Student: The target is a DUF4410 domain-containing protein from Neisseria, and the binder is a nanobody, numbered sequentially along its chain.
Target sequence: MKKHTIFLAAALAAASASATEIHIAHSIPYQDESRIDRRITSECTKIGEFMSESVAKNAAKQGITVVRTAEDLSGQHTYAKIEIDSAVSAGSAYIGHSKSISIYAELIENGEVVRKTSLTRHSGGGFMGGFKGSCAVLNRTANVLGKDIAKWLGGQESR
Starting nanobody: QVQLVESGGGSVQAGGSLRLSCAASGQNLEILAWGWFRQAPGKEREGVAALDLEDDSPYYADSVKGRFTVSLDNAKNTVYLQMNSLKPEDTALYYCAAEVDYLSSSYHSSDKVYWGQGTQVTVSA

A model of the two together, with the target as the first chain:
């Protein structure tokens, strides 16, 4: 009776190729916009754009080239499909009200998902809302999430 | 922890200038925004100027536009408030503030606001 050797599943690491450009949407979309408070979607219209720009900027600091492209990513060999799962503003009080944004992301190479993550950021409000207006805290939360996504693209396995 | 130390306050005659400084120190300094606030006796604290590092844009209260300028020396983690054409109504205790992200966890974070102890600015007529 021959023994069967069990192979450990090799991690797919092809995403770390140094010359590869990673494409993302120019503005990161909601997974389901109808589930988001309409005041957020109608008034805070830049969340997806700021998040996308933040991903590219912070990825560049790590030596990773991110290209923000038209929304159809499926034509690209290497892309990250990123969607906003939730955006919440608890703001009945102007100062100090809580905000949060959650995202889901997949890194796709040659039509296959090679990595995925879910990320959430919360904010206690800060002071920039008093200078910039009511959407500023959500926009900053999106920018911080963009930094988190860039770290994840750099090969840090998100947990 | 983050510590903010203001300096540059003092007494000046109306029409004069002062430059306030605020230096940040501490571990894991990832500052997202700087703010300058002031509080005169018997009044509520008010925002004076802010610098948002996410868009590199300065913001000012209407009462100080054109007279005050906020700037940053990022290498020294120091923000400045240049105050020109000072008026007696600018007399107040001036505070700096910083919004800091000190949590790097992908699954949980909250930003925190740190405040300095304040530096007195007195403008005599």
């Amino acid at each position: 009776m021959k023994k069967h050797t069990i192979f450990l599943a090799a991690a797919l690491a092809a995403a770390s190729a140094s010359a590869t450009e990673i494409h993302i949407a120019h503005s990161i979309p909601y997974q389901d916009e109808s589930r988001i408070d309409r005041r957020i979607t109608s008034e805070c219209t830049k969340i997806g754009e700021f998040m996308s720009e933040s991903v590219a900027k912070n990825a560049a600091k790590q030596g990773i080239t991110v290209v923000r492209t038209a929304e159809d990513l499926s034509g690209q060999h290497t892309y990250a499909k990123i969607e906003i799962d939730s955006a919440v503003s608890a703001g009945s009080a102007y100062i100090g009200h809580s905000k949060s944004i959650s995202i889901y992301a997949e890194l796709i190479e040659n039509g296959e998902v090679v990595r995925k993550t879910s990320l959430t950021r919360h904010s206690g409000g800060g002071f920039m809302g008093g200078f910039k207006g009511s959407c500023a805290v959500l926009n900053r939360t999106a920018n911080v999430l963009g930094k988190d996504i860039a770290k994840w693209l750099g090969g840090q396995e998100s947990r | 922890q983050v510590q903010l130390v203001e300096s540059g306050g003092g007494s000046v005659q109306a029409g004069g200038s002062l430059r306030l400084s605020c230096a940040a120190s501490g571990q894991n300094l990832e500052i997202l925004a700087w703010g300058w606030f002031r509080q005169a006796p018997g009044k509520e604290r008010e925002g004076v100027a802010a610098l948002d590092l996410e868009d590199d844009s300065p913001y000012y209260a209407d009462s100080v536009k054109g007279r005050f300028t906020v700037s940053l020396d990022n290498a020294k983690n120091t923000v400045y408030l240049q105050m020109n054409s000072l008026k007696p109504e600018d007399t107040a205790l001036y505070y700096c503030a910083a919004e800091v992200d000190y949590l790097s966890s992908s699954y949980h974070s909250s930003d925190k606001v740190y405040w300095g102890q304040g530096t007195q600015v007195t403008v005599s007529a």
Every structure and ranking we discuss is a computed prediction of interface quality, with no experiment behind it.
The first mutant has two edits, Tyr59→Asp in CDR2 and Ser106→Leu in CDR3. Tyr59 lies against the target's Met128, Phe131 and Lys132, while Ser106 only grazes its Leu119. What is the expected affinity change?

Tutor: A decrease, by the prediction, so the starting design remains the best design so far. Neither new side chain is placed reliably, so the new contacts can't explain much. One inference is that Asp, small and charged, is a poor replacement for an aromatic ring beside the hydrophobic Met128 and Phe131. The two edits came together, so Leu106 may share the blame.

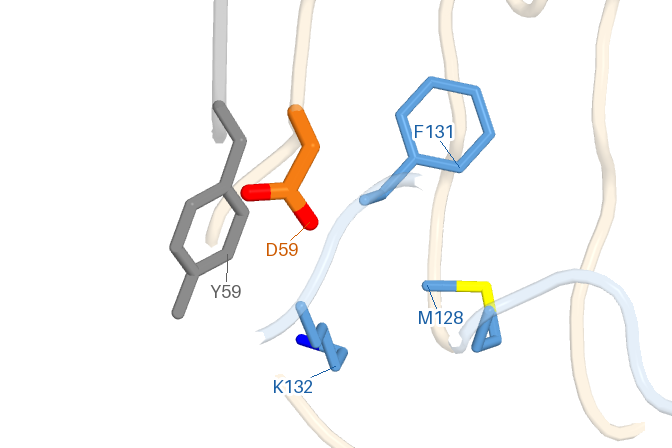
Close-up of Tyr59→Asp, with the old side chain gray, the new one orange and the target's Met128, Phe131 and Lys132 blue. Each close-up shows one of several predicted models, with close polar atoms joined by dashes; only those that persist from model to model count as bonds in the text.

Student: Next, Glu54→Val in CDR2 with His108→Val in CDR3. Glu54 rests on the target's Arg140 and Asn143, and His108 lightly touches its Thr120 and His122. Does the binder bind the target better with these edits?

Tutor: Yes, better, according to the prediction, and both edits are carried forward. Val54 keeps the contacts with Arg140 and Asn143 and adds the target's Val144. Val108 touches the same two residues as lightly as His did. The binder's Leu32 loses its packing on Arg140 and Val144, so the gain isn't free. A likely reason is that a hydrophobic side chain suits Val144 better than a charged one, though the pair was never split.

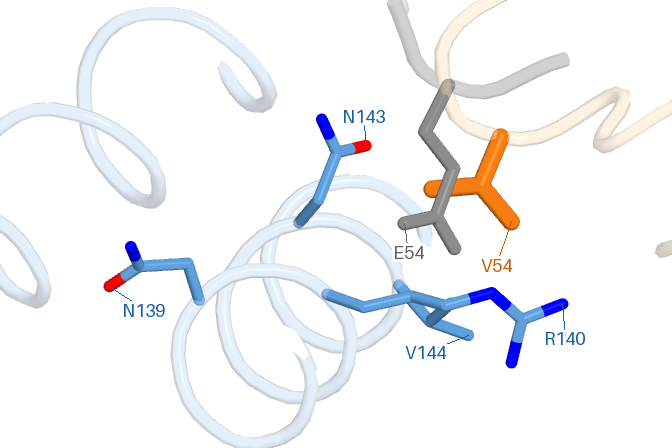
Close-up of Glu54→Val, with the target's Asn139, Arg140, Asn143 and Val144.

Student: Now a single edit to the best design so far: Ser110→Gln, late in CDR3. Ser110 packs on the target's His122, and its backbone hydrogen-bonds to Arg121. Is the edit likely to strengthen binding?

Tutor: No, it is predicted to be about neutral, so Ser110 stays. Gln110 still packs on His122, but the backbone hydrogen bond to Arg121 is no longer seen. Elsewhere, the binder's Tyr59 loses its packing on Lys132. The longer polar side chain seems to bring nothing that clearly outweighs what it replaces.

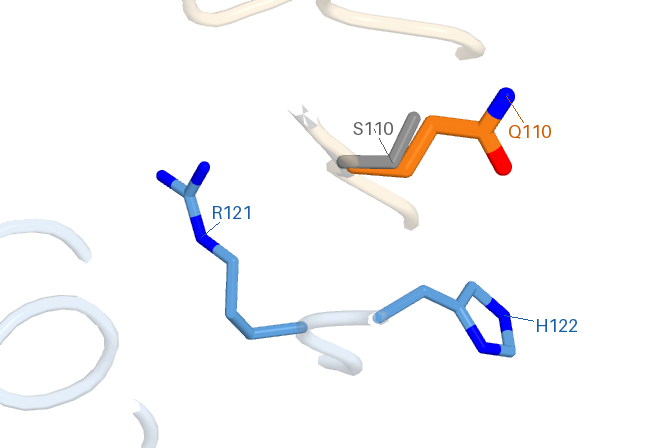
Close-up of Ser110→Gln, with the target's Arg121 and His122.

Student: The next mutant also has one edit, Asp111→Asn, at the end of CDR3. In the best design so far, Asp111 only brushes the target's His122, Ser123, Gly124 and Gly126. Should I expect the edit to leave binding intact, or change it?

Tutor: Change it, for the better, as predicted, and Asn111 is carried forward. The new side chain packs on the target's Ser123, where Asp made only passing contact. The two are nearly the same size, so the main difference is charge. I'd infer that a neutral polar group sits more easily against this loop than a carboxylate with no steady partner.

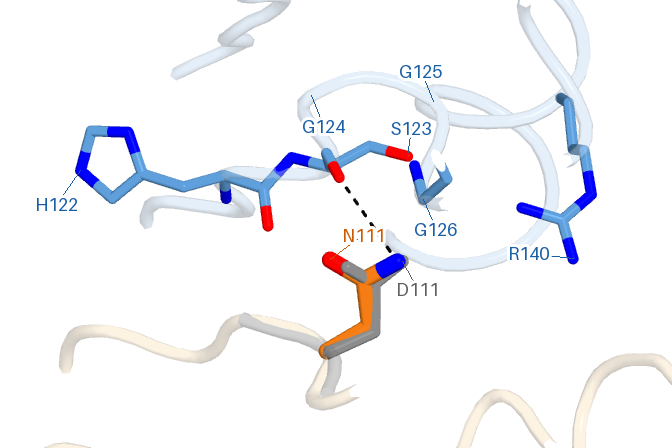
Close-up of Asp111→Asn, with the target's His122, Ser123, Gly124, Gly125, Gly126 and Arg140.

Student: Two edits again: Val54→Gln in CDR2 and Ser109→Asn in CDR3. Val54 packs on the target's Arg140, Asn143 and Val144. Ser109 packs on Arg121 and pairs backbone to backbone with Thr120 and His122. What is the expected affinity change?

Tutor: A large decrease is predicted, and neither edit is kept. Gln54 holds on to Arg140 but loses Asn143 and Val144. Asn109 gains a hydrogen bond to the target's Asp148, yet keeps only the Thr120 half of its backbone pairing. Asn111 also loses its packing on Ser123. Polar Gln is probably a poor match for Val144, but the result can't be pinned on either edit alone.

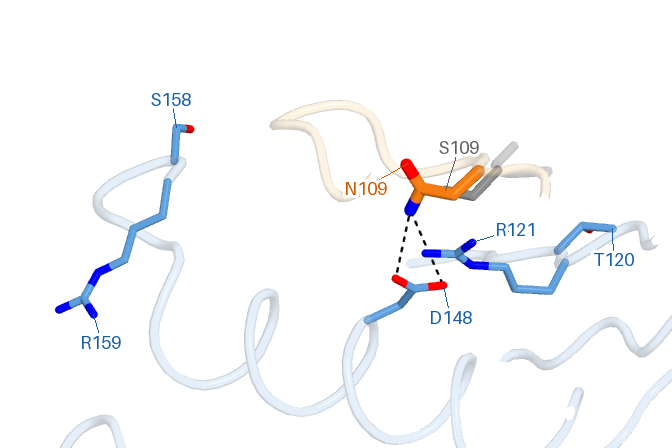
Close-up of Ser109→Asn, with the target's Thr120, Arg121, Asp148, Ser158 and Arg159.

Student: Next come Ser104→Leu and Ser106→Pro, both in CDR3. Ser104 has no steady contact with the target, while Ser106 hydrogen-bonds to its Glu157. Does the binder bind better with them?

Tutor: Yes, better, in the model's ranking, and both are carried forward. The direct contacts don't explain it: Leu104 barely reaches the target's His122, and Pro106 gives up the Glu157 bond for a light touch on Leu119. Nearby, the side chain of Asn111 now hydrogen-bonds to the backbone of Gly125 and packs on it, while Ser109 loses its packing on Arg121. Which edit matters more is unknown.

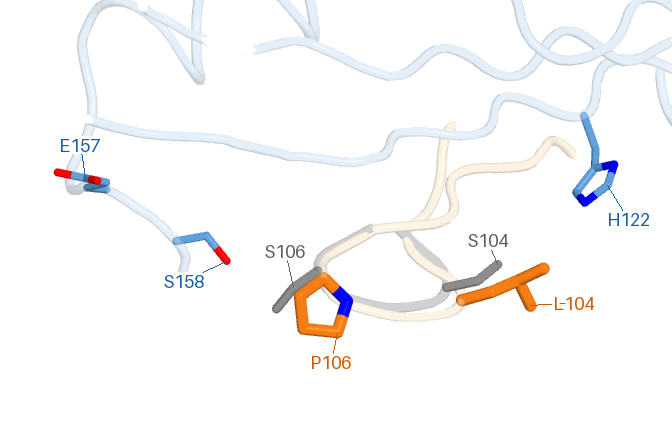
Close-up of Ser104→Leu and Ser106→Pro, with the target's His122, Glu157 and Ser158.

Student: Now Asp52→Trp in CDR2 with Ser109→Leu in CDR3. Asp52 packs on the target's Met128 and forms salt bridges with Lys132 and Arg140. Ser109 pairs through its backbone with Thr120 and His122. Is this pair likely to strengthen binding?

Tutor: No, it probably weakens it, and by a large margin, so the best design so far stands. Neither new side chain is placed with confidence, which leaves no reliable new contacts to read. The plainest inference is about charge: Trp cannot replace an acid that pairs with both Lys132 and Arg140. How much Leu109 adds to the damage can't be separated.

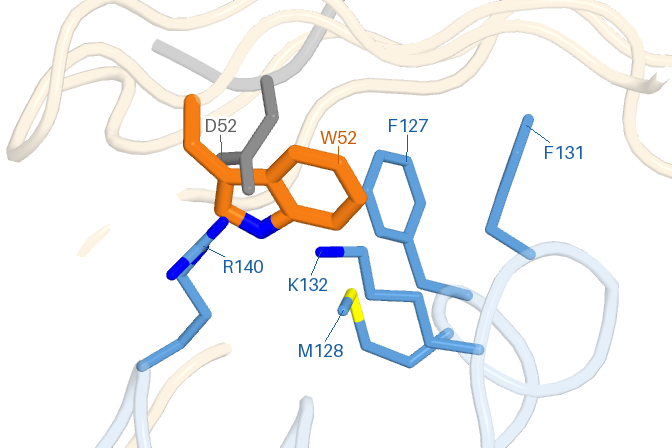
Close-up of Asp52→Trp, with the target's Phe127, Met128, Phe131, Lys132 and Arg140.

Student: Val54→Gln appears again, this time with Asp101→Glu in CDR3. Asp101 makes a salt bridge with the target's Arg121. Should I expect the pair to leave binding intact, or change it?

Tutor: Change it, much for the worse, by the prediction, so both edits are dropped. Glu101 keeps the salt bridge with Arg121, as an acid for an acid might. Gln54 again keeps Arg140 and loses Asn143 and Val144. That makes the loss of hydrophobic contact at 54 the likelier culprit, since Gln54 has now come with a large drop beside two different partners. It has still not been tried alone.

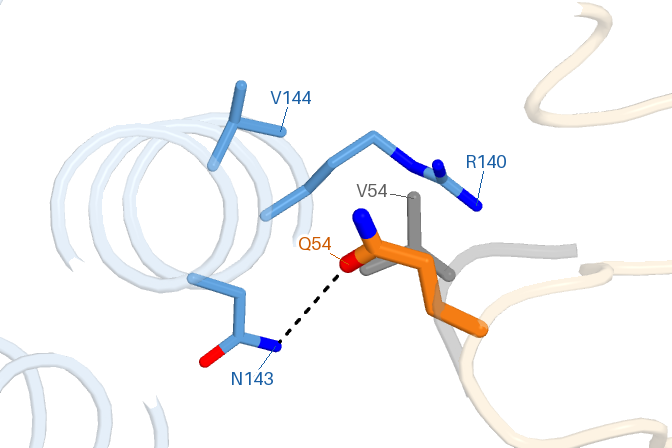
Close-up of Val54→Gln, with the target's Arg140, Asn143 and Val144.

Student: Asp101 is edited by itself this time, Asp101→Ser. What is the expected affinity change?

Tutor: A decrease, as modelled, so Asp101 stays. Ser101 still reaches the target's Arg121, but with a hydrogen bond in place of a salt bridge. Asn111 also shifts, losing Gly125 and bonding to Arg121 and His122 instead. With only one edit, the drop belongs to Ser101. It probably reflects trading an ionic contact for a small polar one, with no new packing to compensate.

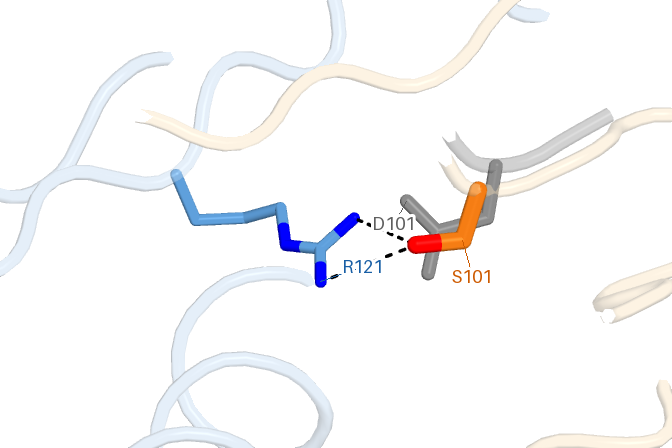
Close-up of Asp101→Ser, with the target's Arg121.

Student: Next, Tyr107→Asn and Ser110→Val, both in CDR3. Tyr107 pairs backbone to backbone with the target's Thr120, and Ser110 now only lightly touches Arg121 and His122. Does the binder bind better with these edits?

Tutor: No, about the same, by the prediction, so neither is adopted. Asn107 keeps the backbone pairing, and its side chain adds a hydrogen bond to the backbone of Ser118 and packing on Leu119. Val110 packs on His122. Against that, Asn111 loses its contacts with Gly125. Gains and losses may simply offset each other.

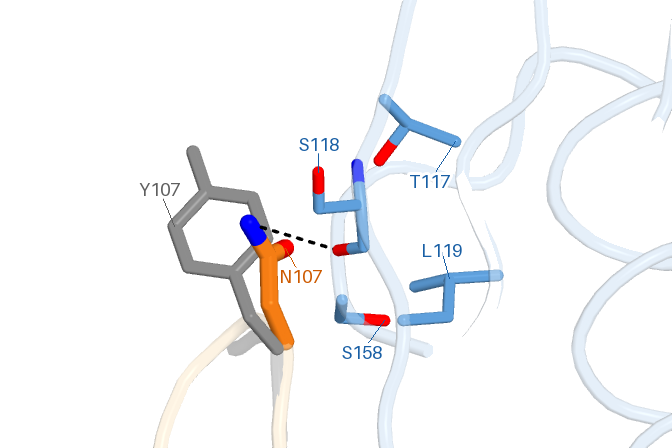
Close-up of Tyr107→Asn, with the target's Thr117, Ser118, Leu119 and Ser158.

Student: Now Asp55→Asn in CDR2 with Ser110→Arg in CDR3. Asp55 makes a salt bridge with the target's Lys132. Is the pair likely to strengthen binding?

Tutor: No, it probably weakens it, and the best design so far is unchanged. Asn55 swaps the salt bridge for a hydrogen bond to the target's Asn143. Arg110 packs on His122, and its backbone bonds to Arg121. Charge offers one inference for both edits: the binder loses a negative group beside Lys132 and gains a positive one near Arg121. Their shares can't be told apart.

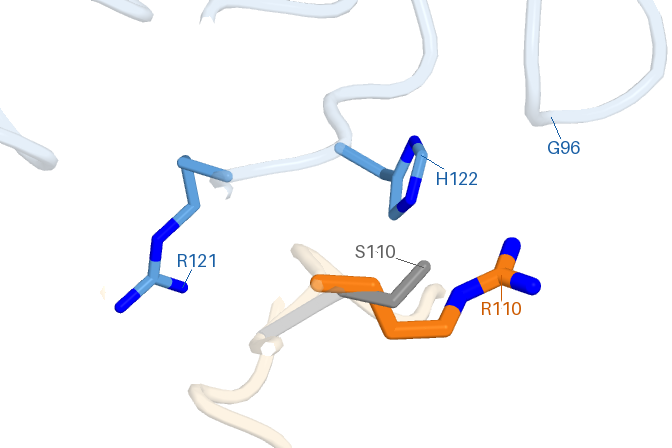
Close-up of Ser110→Arg, with the target's Gly96, Arg121 and His122.

Student: Asp101 returns as Asp101→Phe, together with Ser105→Asn, also in CDR3. Ser105 has no steady contact with the target. Should I expect these edits to leave binding intact, or change it?

Tutor: Change it, for the better, according to the prediction, and both are carried forward. Phe101 gives up the salt bridge with Arg121 but packs on the target's Val144, Asp148 and Arg159. Asn105 touches nothing steadily, just like Ser105. It seems that a large aromatic surface can repay the lost charge here, as small Ser did not. Asn105 was never separated out, so the credit to Phe101 is likely, not certain.

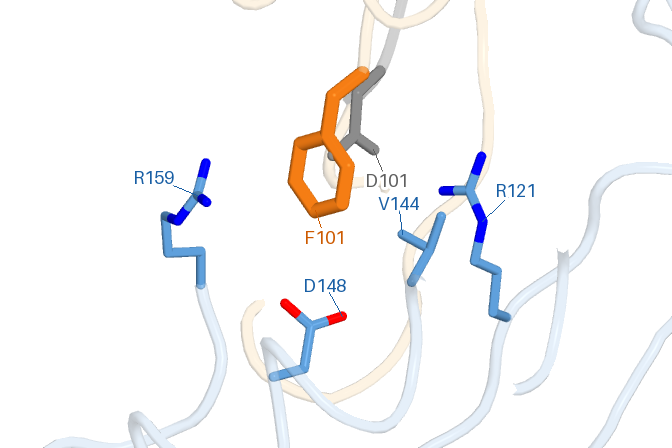
Close-up of Asp101→Phe, with the target's Arg121, Val144, Asp148 and Arg159.

Student: Next, Leu32→Lys in CDR1 and Tyr107→Ser in CDR3. Leu32's backbone hydrogen-bonds to the target's Arg140. What is the expected affinity change?

Tutor: A large decrease is predicted, so both edits are left out. The backbone contacts survive at both positions, with Arg140 and with Thr120. What changes is that Lys32 sits close to the target's Lys147, and like charges repel, which is the most likely reason. Phe101 also loses its packing on Arg159. The part played by Ser107 remains open.

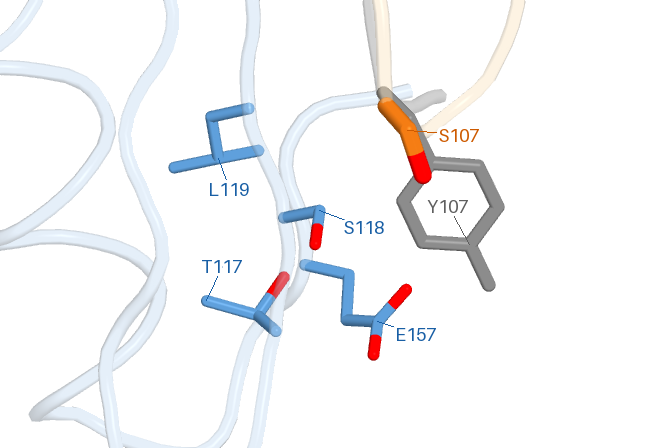
Close-up of Tyr107→Ser, with the target's Thr117, Ser118, Leu119 and Glu157.

Student: Now Pro58→Ala in CDR2 with Tyr107→Thr in CDR3. Pro58 has no steady contact with the target. Does the binder bind better with them?

Tutor: No, worse, in the model's view, and the best design so far holds. Ala58 makes no steady contact either. Thr107 keeps the backbone pairing with Thr120 and even packs on Leu119, while the binder's Glu99 gains a salt bridge with Arg121. The one listed loss is Phe101's packing on Arg159. These contacts don't clearly explain the drop.

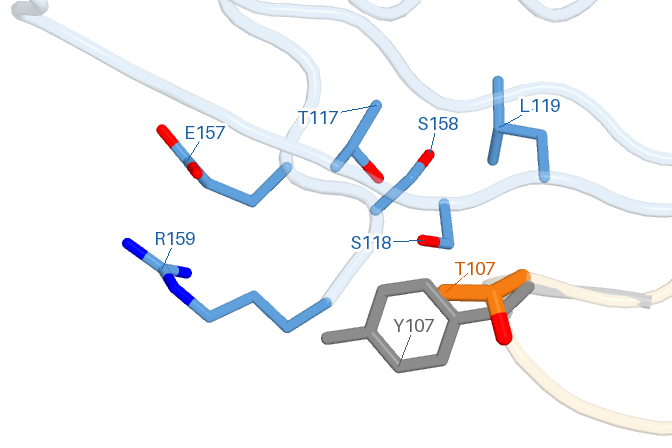
Close-up of Tyr107→Thr beside Pro58→Ala, with the target's Thr117, Ser118, Leu119, Glu157, Ser158 and Arg159.

Student: Tyr107→Thr comes up again, now with Ser57→Glu in CDR2, another position without steady target contact. Is this pair likely to strengthen binding?

Tutor: No, it probably weakens it, so neither edit is kept. Glu57 finds no steady partner. Thr107 makes the same contacts as before, and this time Ser109 loses its hydrogen bond to Arg121. Thr107 is common to two weaker mutants, which casts some suspicion on it, but the contacts give no firm reason.

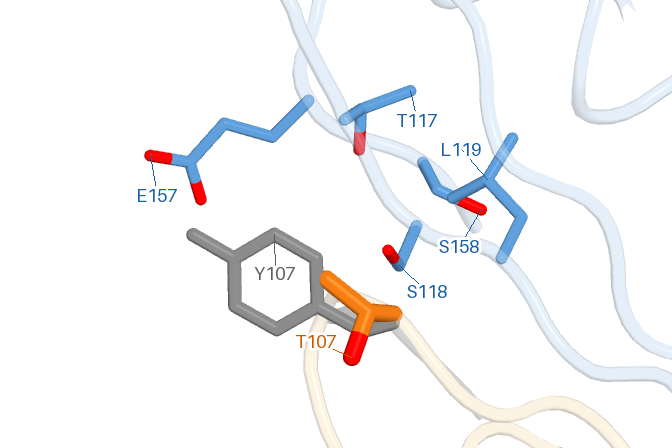
Close-up of Tyr107→Thr beside Ser57→Glu, with the target's Thr117, Ser118, Leu119, Glu157 and Ser158.

Student: Next, Glu30→Ser in CDR1 with Ser110→Trp in CDR3. Glu30 forms salt bridges with the target's Lys147 and Arg159. Ser110 bonds to Arg121 through its backbone and to the backbone of His122 through its side chain. Should I expect binding to stay intact, or change?

Tutor: Change, much for the worse, by the prediction, so both originals stay. Ser30 barely touches Lys147, and both salt bridges are gone. Trp110 keeps the backbone bond to Arg121 and packs on His122, but loses the side-chain bond. Losing an acid that faces two basic residues is a likely cause, though bulky Trp110 could contribute too.

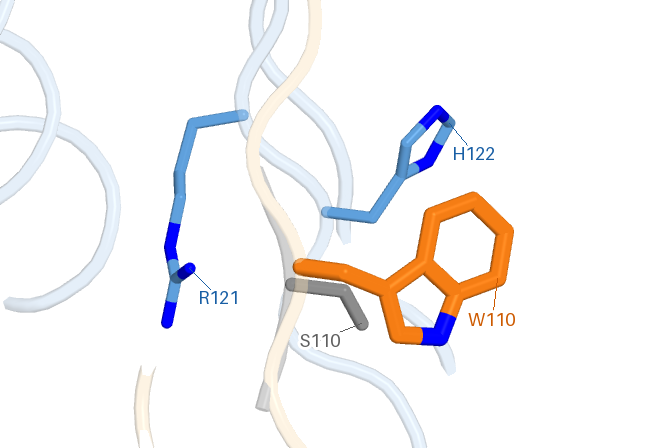
Close-up of Ser110→Trp, with the target's Arg121 and His122.

Student: And Pro106→Glu with Asn111→Phe, both in CDR3? Pro106 lightly touches the target's Leu119 and Ser158, and Asn111 brushes the stretch from Arg121 to Gly126. What is the expected affinity change?

Tutor: A large decrease, as computed, so the best design so far is kept. Phe111 does gain contacts, packing on Ser123 and Arg140 and pairing with the backbone of Gly124. Glu106 bonds to Arg121 through its backbone. But in CDR2, Asp52 loses its packing on Arg140 and Val54 its packing on Val144. Perhaps Phe is too bulky for this loop, though Glu106 could matter as well.

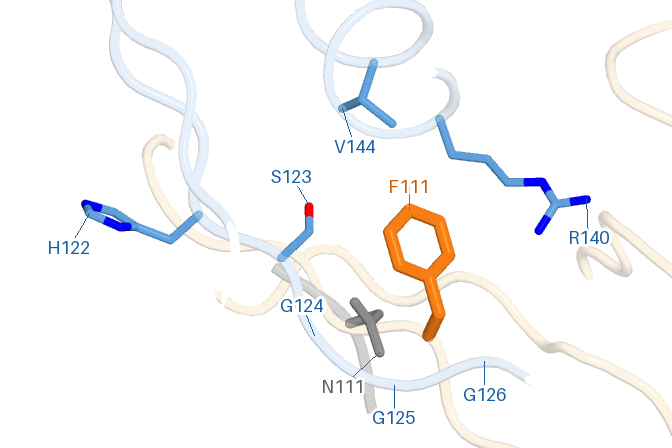
Close-up of Asn111→Phe, with the target's His122, Ser123, Gly124, Gly125, Gly126, Arg140 and Val144.

Student: Which design comes out best overall?

Tutor: The one carrying Glu54→Val, Asp101→Phe, Ser104→Leu, Ser105→Asn, Ser106→Pro, His108→Val and Asp111→Asn. It is predicted to be far better than the start.
Best design: QVQLVESGGGSVQAGGSLRLSCAASGQNLEILAWGWFRQAPGKEREGVAALDLVDDSPYYADSVKGRFTVSLDNAKNTVYLQMNSLKPEDTALYYCAAEVFYLLNPYVSSNKVYWGQGTQVTVSA

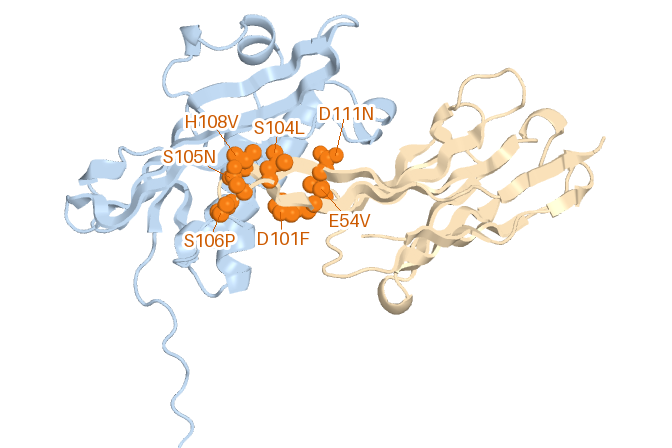
The whole final complex, with the target pale blue, the binder pale orange and the side chains that differ from the start shown as orange spheres.

Student: So what does this target want from a binder?

Tutor: The predictions favor three things. First, hydrophobic and aromatic side chains on the target's helices: Ala33, Phe37, Ala50 and Tyr59 around Phe127, Met128 and Phe131, then Val54 and Phe101 near Val144. Gln at 54 came with large drops twice, and Ser at 101 was worse by itself.

Second, acids facing the target's basic residues: Glu30 toward Lys147 and Arg159, Asp52 toward Lys132 and Arg140, Asp55 toward Lys132, and Glu99 toward Arg140. Replacing any of the first three came with a weaker prediction, always alongside another edit; Glu99 was never tested. Added positive charge looks risky, as with Lys32 and Arg110.

Third, a CDR3 that keeps its backbone pairing with Thr120 and His122 through residues 107 and 109. At 107, Ser and Thr came with weaker predictions and Asn with no real change, so Tyr is the safer choice. At 110, Gln alone was neutral, while Arg and Trp appeared only in weaker pairs. At 111, the predictions favor small, neutral Asn over Asp, and Phe came with a large drop. Leu104 and Pro106 helped as a pair, for reasons the contacts don't show.